# A nanobody on a helical patch of ribonuclease G

The surface covered by this nanobody lay mainly on two helical stretches and the adjoining loops of ribonuclease G from Pasteurellaceae, whose sequence here may represent a single domain. It mixed exposed hydrophobic side chains with acidic and basic ones. Nothing was measured: all structures and outcomes were computed predictions.

Target sequence: MLCDECPTCHGRGRVKTVETVCYEIMREIIRVYHLFSSEQFVVYASPAVSEYLINEESHGLLPEVEMFIGKRVKVKTEQFYNQEQFDVVVM

Starting nanobody: QVQLVESGGGLVQPGGSLRLSCAASGFTISSYSMGWFRQDPGKEREFVAALGKHFDLTAYADSVKGRFTISRDNAKNTLYLQMNNPKPEDTAVYYCARRTRRIPGFTVEGFAYWGQGTQVTVSS

Structure prediction before any mutation:
């Protein structure tokens, strides 16, 4: 599918940065935290996004969210996800 | 070098208000999660409030929720704790600290660079 050749898709055909996707994931974790009781959070994300989240230092996005929700978040890589795809799953 | 200096403590009447300040130097306060803790002599420091660097995240201990507000002024590189309607049980030395370790929740072990503290005394 060629979004490059679709005038209406030009701005939408651009891939979000890894950093932007990471912010979206954090917002989703916070949203889910307020809606559901859970013992564990798992994030499924693309290789690039997963690597960014896993390599964060103690003051990064994911560690900050973990502080506020009081739980560690497990990150699992999905090789077939495009950069913008992710799922936040509670167990 | 990183330093935090608390100020603004003192004697306050029940139902009054007091604002504590925590001036930061050696780092940019908006780049870190920050917290307020308090301690009575002979007891462990306990969590009071935290402010995240992202998403307008705040958290409060149940004992102060609705009465205290954490905030910061990035231009002054200063963290605040607004204490409204203080109670005698809020009497303590108040400390600010910077998040330094990846530990879930608001434990003392997750924070460092503690200031000297500022005494708050709420008359009975």
């Amino acid at each position: 599918m060629l979004c490059d050749e679709c005038p209406t898709c030009h701005g939408r055909g651009r891939v979000k940065t890894v950093e932007t996707v990471c912010y979206e994931i954090m917002r989703e974790i916070i949203r889910v935290y307020h809606l559901f009781s859970s013992e564990q959070f798992v994030v499924y994300a693309s290789p690039a996004v997963s690597e960014y989240l896993i390599n964060e230092e103690s003051h990064g996005l994911l560690p900050e969210v973990e502080m506020f929700i009081g739980k560690r978040v497990k990150v699992k890589t999905e090789q077939f996800y495009n950069q913008e795809q992710f799922d936040v799953v509670v167990m | 070098q990183v330093q935090l200096v608390e100020s603004g403590g003192g004697l306050v009447q029940p139902g009054g208000s007091l604002r504590l300040s925590c001036a930061a130097s050696g780092f940019t306060i908006s780049s870190y999660s920050m917290g307020w803790f308090r301690q009575d002599p002979g007891k462990e420091r306990e969590f009071v409030a935290a402010l995240g660097k992202h998403f307008d995240l705040t958290a409060y201990a149940d004992s102060v929720k609705g009465r205290f507000t954490i905030s910061r002024d990035n231009a002054k590189n200063t963290l605040y704790l607004q204490m409204n309607n203080p109670k005698p049980e809020d009497t303590a030395v108040y400390y600010c600290a910077r998040r330094t370790r990846r530990i879930p929740g608001f434990t003392v072990e997750g924070f460092a660079y503690w200031g000297q503290g500022t005494q708050v005394t709420v008359s009975s």

Residues are numbered sequentially along each chain, without an antibody numbering scheme. The nanobody's CDR2 loop lay against target Ile30, Leu61, Glu64 and Phe68, CDR3 ran past target Pro63, Met67 and Arg72, and CDR1 reached target His59 and Glu64. All mutations were made in the nanobody, and each variant was compared with the template, the best design up to that point.

## 1. Position 54

Histidine 54, which touched target Leu61 and hydrogen-bonded to target Glu64 through backbone and side chain, was changed to phenylalanine. The mutation was predicted to be tolerated, and the template stayed. The new ring lost the hydrogen bonds but rested on target Gly60, Leu61 and Glu64, so packing may have compensated.

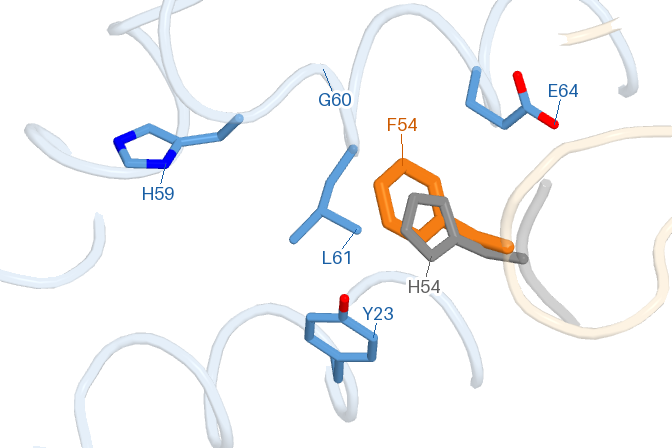
Histidine 54 to phenylalanine near target Gly60, Leu61 and Glu64, with the old side chain gray, the new one orange and target residues blue. These views use one predicted model apiece and draw its polar contacts as dashes; the text counts only contacts that most of the models share.

## 2. Position 59

Alanine 59, in contact with target Phe68, became proline. Predicted affinity held level, leaving the template in place. Proline met the same ring, suggesting that either small nonpolar residue could serve.

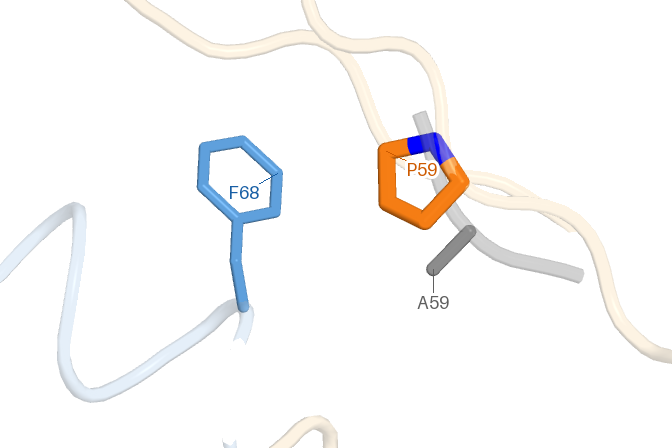
Alanine 59 to proline beside target Phe68.

## 3. Positions 99 and 106

Arginine 99 to aspartate was combined with phenylalanine 106 to tryptophan. The arginine had hydrogen-bonded to the backbone of target Pro63 and touched Met67; the phenylalanine had covered target Met67 and Phe68. This variant came out behind in the prediction. Trp106 kept those partners, whereas Asp99 found no stable contact, perhaps because its charge was unwelcome near target Glu64 and Glu66.

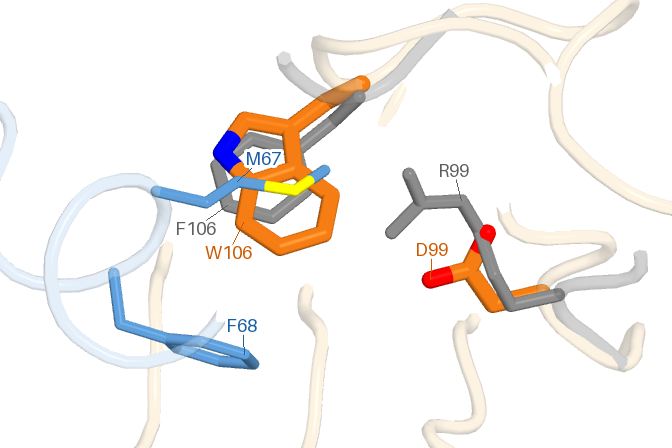
Arginine 99 to aspartate and phenylalanine 106 to tryptophan near target Met67 and Phe68, with the old binder laid onto the new pose.

## 4. Positions 54 and 105

Histidine 54 to phenylalanine, beside target Leu61 and Glu64, was paired with glycine 105 to alanine, where the backbone had hydrogen-bonded to that of target Met67. The predicted effect was neutral, and neither was kept. Phe54 packed without hydrogen bonds, and Ala105 only grazed Met67. A new salt bridge between nanobody Arg99 and target Glu64 may have offset the losses.

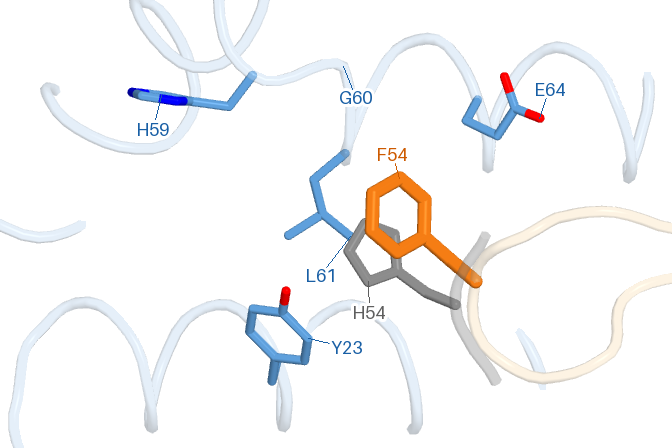
Histidine 54 to phenylalanine near target Leu61 and Glu64.

## 5. Positions 54 and 99

Histidine 54 to glycine accompanied arginine 99 to aspartate. The old residues had engaged target Leu61 and Glu64, and target Pro63 and Met67, respectively. Predicted affinity fell. Gly54 retained only its backbone bond to Glu64, Asp99 merely touched Met67, and nanobody Arg102 lost its salt bridge to target Glu66. Reduced packing and added negative charge could each have contributed.

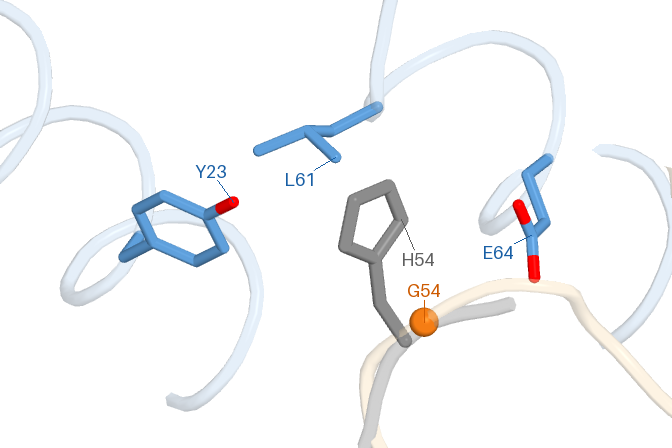
Histidine 54 to glycine near target Tyr23, Leu61 and Glu64.

## 6. Positions 52 and 53

The mutations were glycine 52 to leucine and lysine 53 to alanine. Glycine had scarcely reached target Glu64 and Phe68, while lysine bonded to Glu64 through its backbone. The pair was predicted to strengthen binding and entered the template. Leu52 settled against target Glu64, Met67 and Phe68, and Ala53 preserved the backbone bond. Filling a gap beside hydrophobic residues was the likely benefit, although neither mutation was tested alone.

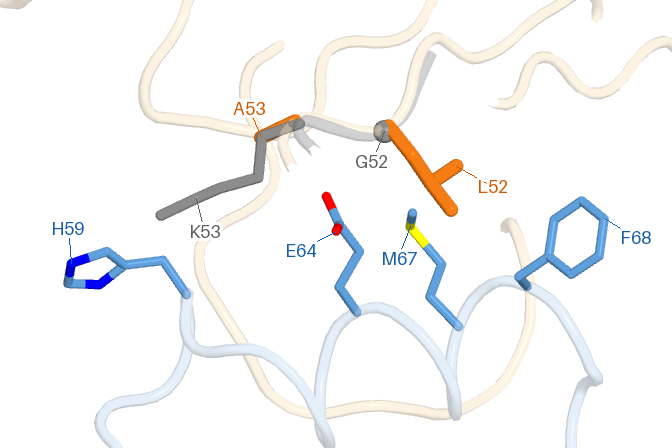
Glycine 52 to leucine and lysine 53 to alanine near target Glu64, Met67 and Phe68.

## 7. Positions 33 and 102

Serine 33 to lysine was made with arginine 102 to valine. Serine had hydrogen-bonded to target Glu64. Arginine had formed a salt bridge with target Glu66, packed against Pro63 and Arg72, and bonded to the latter through the backbone despite their like charges. The combination was predicted to be severely damaging, and no reliable binding mode emerged. Lysine may have been too long for its site, and valine could not form the salt bridge.

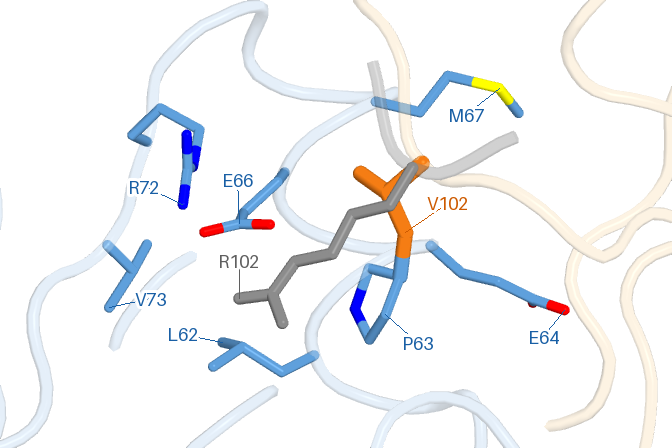
Arginine 102 to valine near target Pro63, Glu66 and Arg72.

## 8. Positions 52 and 59

Leucine 52 to histidine and alanine 59 to isoleucine altered residues that both touched target Phe68, the leucine also reaching Glu64 and Met67. The variant came out far behind in the prediction. The nanobody shifted, His52 missed Met67, and Ala53 lost its backbone bond to Glu64, though Ile59 still met Phe68. A polar ring at 52 or extra bulk at 59 may have unsettled CDR2.

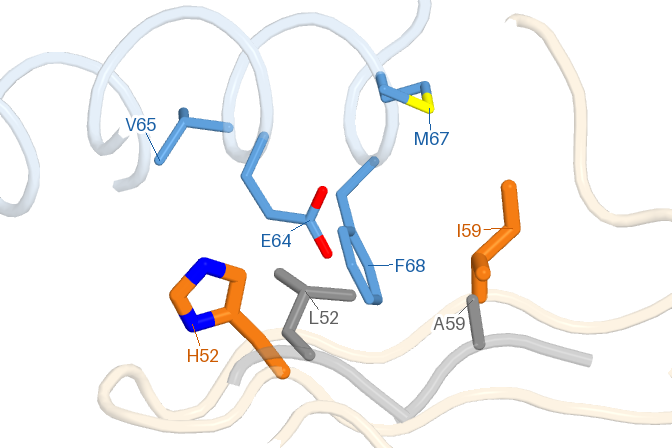
Leucine 52 to histidine and alanine 59 to isoleucine near target Glu64, Met67 and Phe68.

## 9. Position 99

Arginine 99 was changed to phenylalanine. In this template it had hydrogen-bonded to the backbone of target Ser58 and leaned on target Pro63 and Met67. Predicted affinity rose, and the variant became the template. Phe99 packed against Pro63 and Met67, while nanobody Gly105 gained a backbone bond to target Glu66 and His54 a hydrogen bond to target Glu64. An aromatic ring probably suited the proline and methionine better than a charged group did.

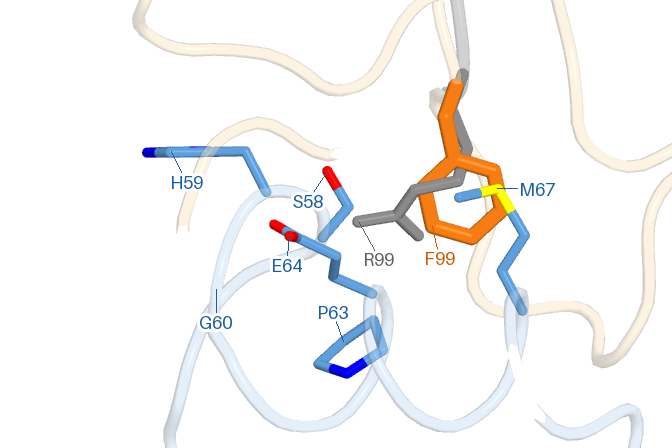
Arginine 99 to phenylalanine near target Ser58, Pro63 and Met67.

## 10. Position 103

Isoleucine 103, which only brushed target Met67, became leucine. Predicted binding was essentially unchanged, and the template was retained. Leucine remained equally peripheral, which probably explained the indifference.

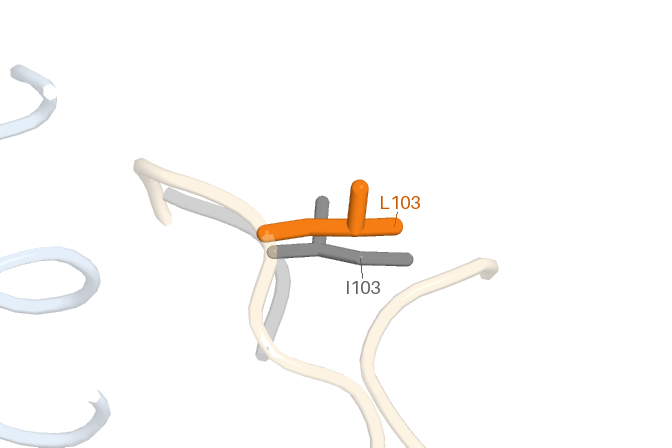
Isoleucine 103 to leucine, with no target residue close enough to be drawn.

## 11. Positions 99 and 102

Phenylalanine 99 to methionine and arginine 102 to isoleucine replaced the ring on target Pro63 and Met67 and the side chain spanning target Pro63, Glu66 and Arg72. The predicted effect was strongly negative. The complex could not be modelled with confidence, so the cause was uncertain, but removal of Arg102 was a feature shared with variant 7.

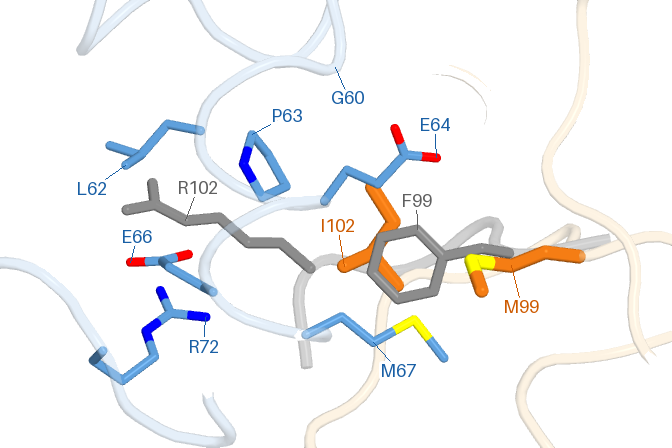
Phenylalanine 99 to methionine and arginine 102 to isoleucine near target Pro63, Glu66, Met67 and Arg72.

## 12. Positions 105 and 111

Glycine 105 to glutamate was joined by phenylalanine 111 to leucine. Glycine had made backbone bonds with target Glu66 and Met67, and phenylalanine had rested on Met67. Together they were predicted to weaken binding greatly, leaving no dependable arrangement to inspect. Glutamate may have crowded the close backbone approach, while leucine offered less surface to the methionine.

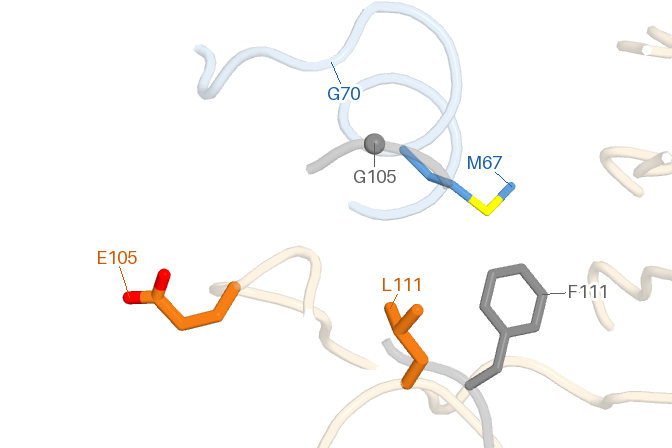
Glycine 105 to glutamate and phenylalanine 111 to leucine near target Met67 and Gly70, with the variant laid onto the earlier design's pose.

## 13. Positions 32 and 105

Tyrosine 32, by then without a persistent target contact, became histidine, and glycine 105, bonded to the backbone of target Glu66 and Met67, became lysine. Predicted affinity fell sharply, and the nanobody's placement was uncertain. With opposite charges at 105 faring alike, size seemed a likelier problem than sign, though both variants carried another mutation.

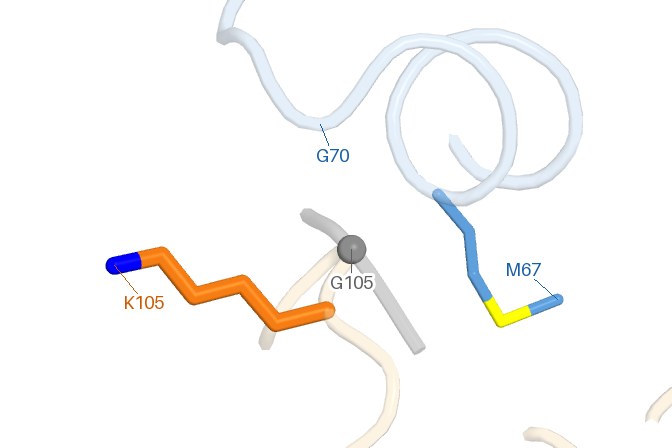
Glycine 105 to lysine near target Met67 and Gly70.

## 14. Position 53

Alanine 53, whose backbone bonded to target Glu64, was changed to serine. This was predicted to be tolerated without advantage, so alanine stayed. Serine added a side-chain hydrogen bond to Glu64, which may only have repaid the cost of displacing water.

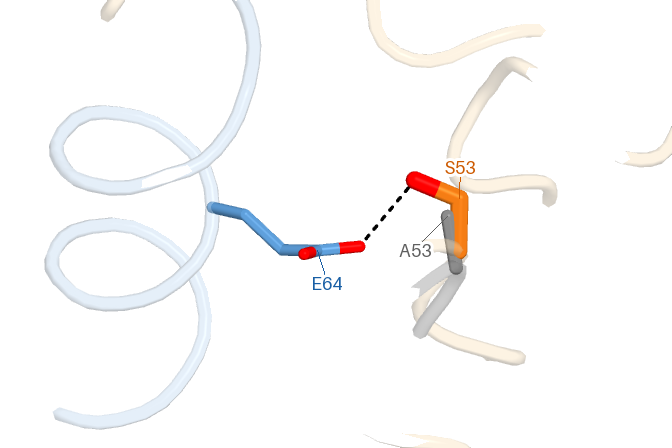
Alanine 53 to serine beside target Glu64.

## 15. Positions 99 and 104

Phenylalanine 99 to arginine came with proline 104 to glycine. The phenylalanine had covered target Pro63 and Met67, and the proline had lain along target Gly70, Lys71 and Arg72. The prediction put this variant far behind, with no credible docking. Since earlier templates had accommodated Arg99, the loss of proline's packing and rigidity plausibly added to the damage.

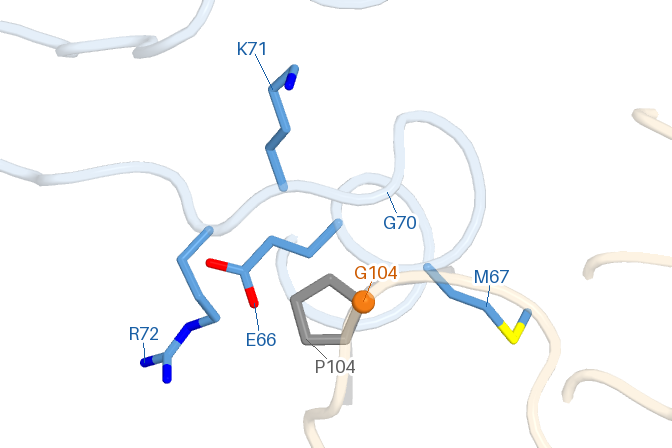
Proline 104 to glycine near target Gly70, Lys71 and Arg72.

## 16. Positions 102 and 104

Arginine 102 to glycine removed the salt-bridge partner of target Glu66, and proline 104 to tyrosine enlarged the residue facing target Gly70, Lys71 and Arg72. The predicted effect was heavily negative. Tyr104 kept those contacts and reached Glu66, but Gly102 hardly met target Pro63, and nanobody Gly105 lost its bond to Glu66. The added packing apparently could not replace the arginine and the loop's former geometry.

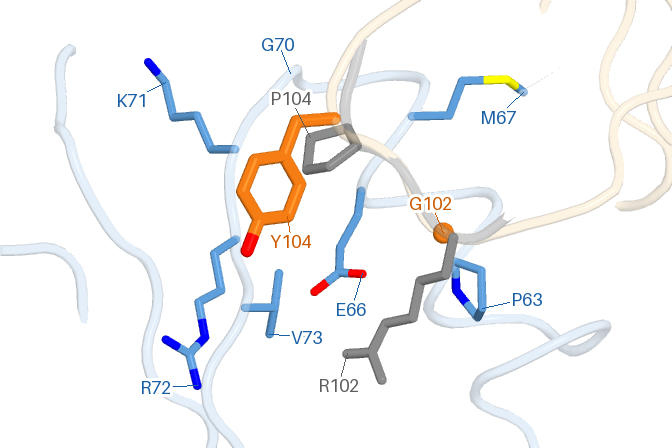
Arginine 102 to glycine and proline 104 to tyrosine near target Pro63, Glu66 and Arg72.

## What the target favored

The best design was variant 9, carrying glycine 52 to leucine, lysine 53 to alanine and arginine 99 to phenylalanine. It came out far ahead of the start in the prediction, with a moderately confident interface.

Final nanobody: QVQLVESGGGLVQPGGSLRLSCAASGFTISSYSMGWFRQDPGKEREFVAALLAHFDLTAYADSVKGRFTISRDNAKNTLYLQMNNPKPEDTAVYYCARFTRRIPGFTVEGFAYWGQGTQVTVSS

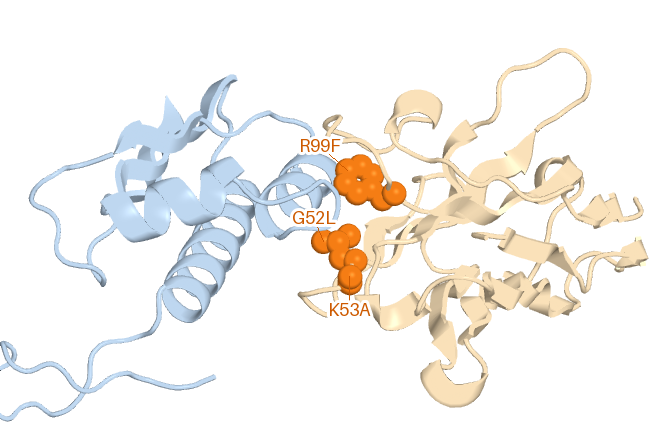
The final complex, with the target pale blue, the nanobody pale orange and side chains differing from the start as orange spheres.

The predictions favored hydrophobic cover for target Pro63, Met67 and Phe68, supplied by nanobody Leu52, Leu57, Phe99, Phe106 and Phe111, with a small nonpolar residue at 59. Nanobody Phe55, never varied, covered the patch around target Tyr23, Met26, Ile30 and Leu61. Target Glu64 was held by nanobody Ser33, His54 and the backbone at 53, although position 54 also accepted phenylalanine and an extra hydrogen bond from 53 brought no predicted gain.

In CDR3, the predictions favored keeping Arg102 opposite target Glu66, Pro104 against the target's Gly70 to Arg72 loop, and a very small residue at 105. They argued against aspartate at 99, long charged side chains at 105 and replacement of Arg102 or Pro104, with the caution that each of these warnings came from paired mutations.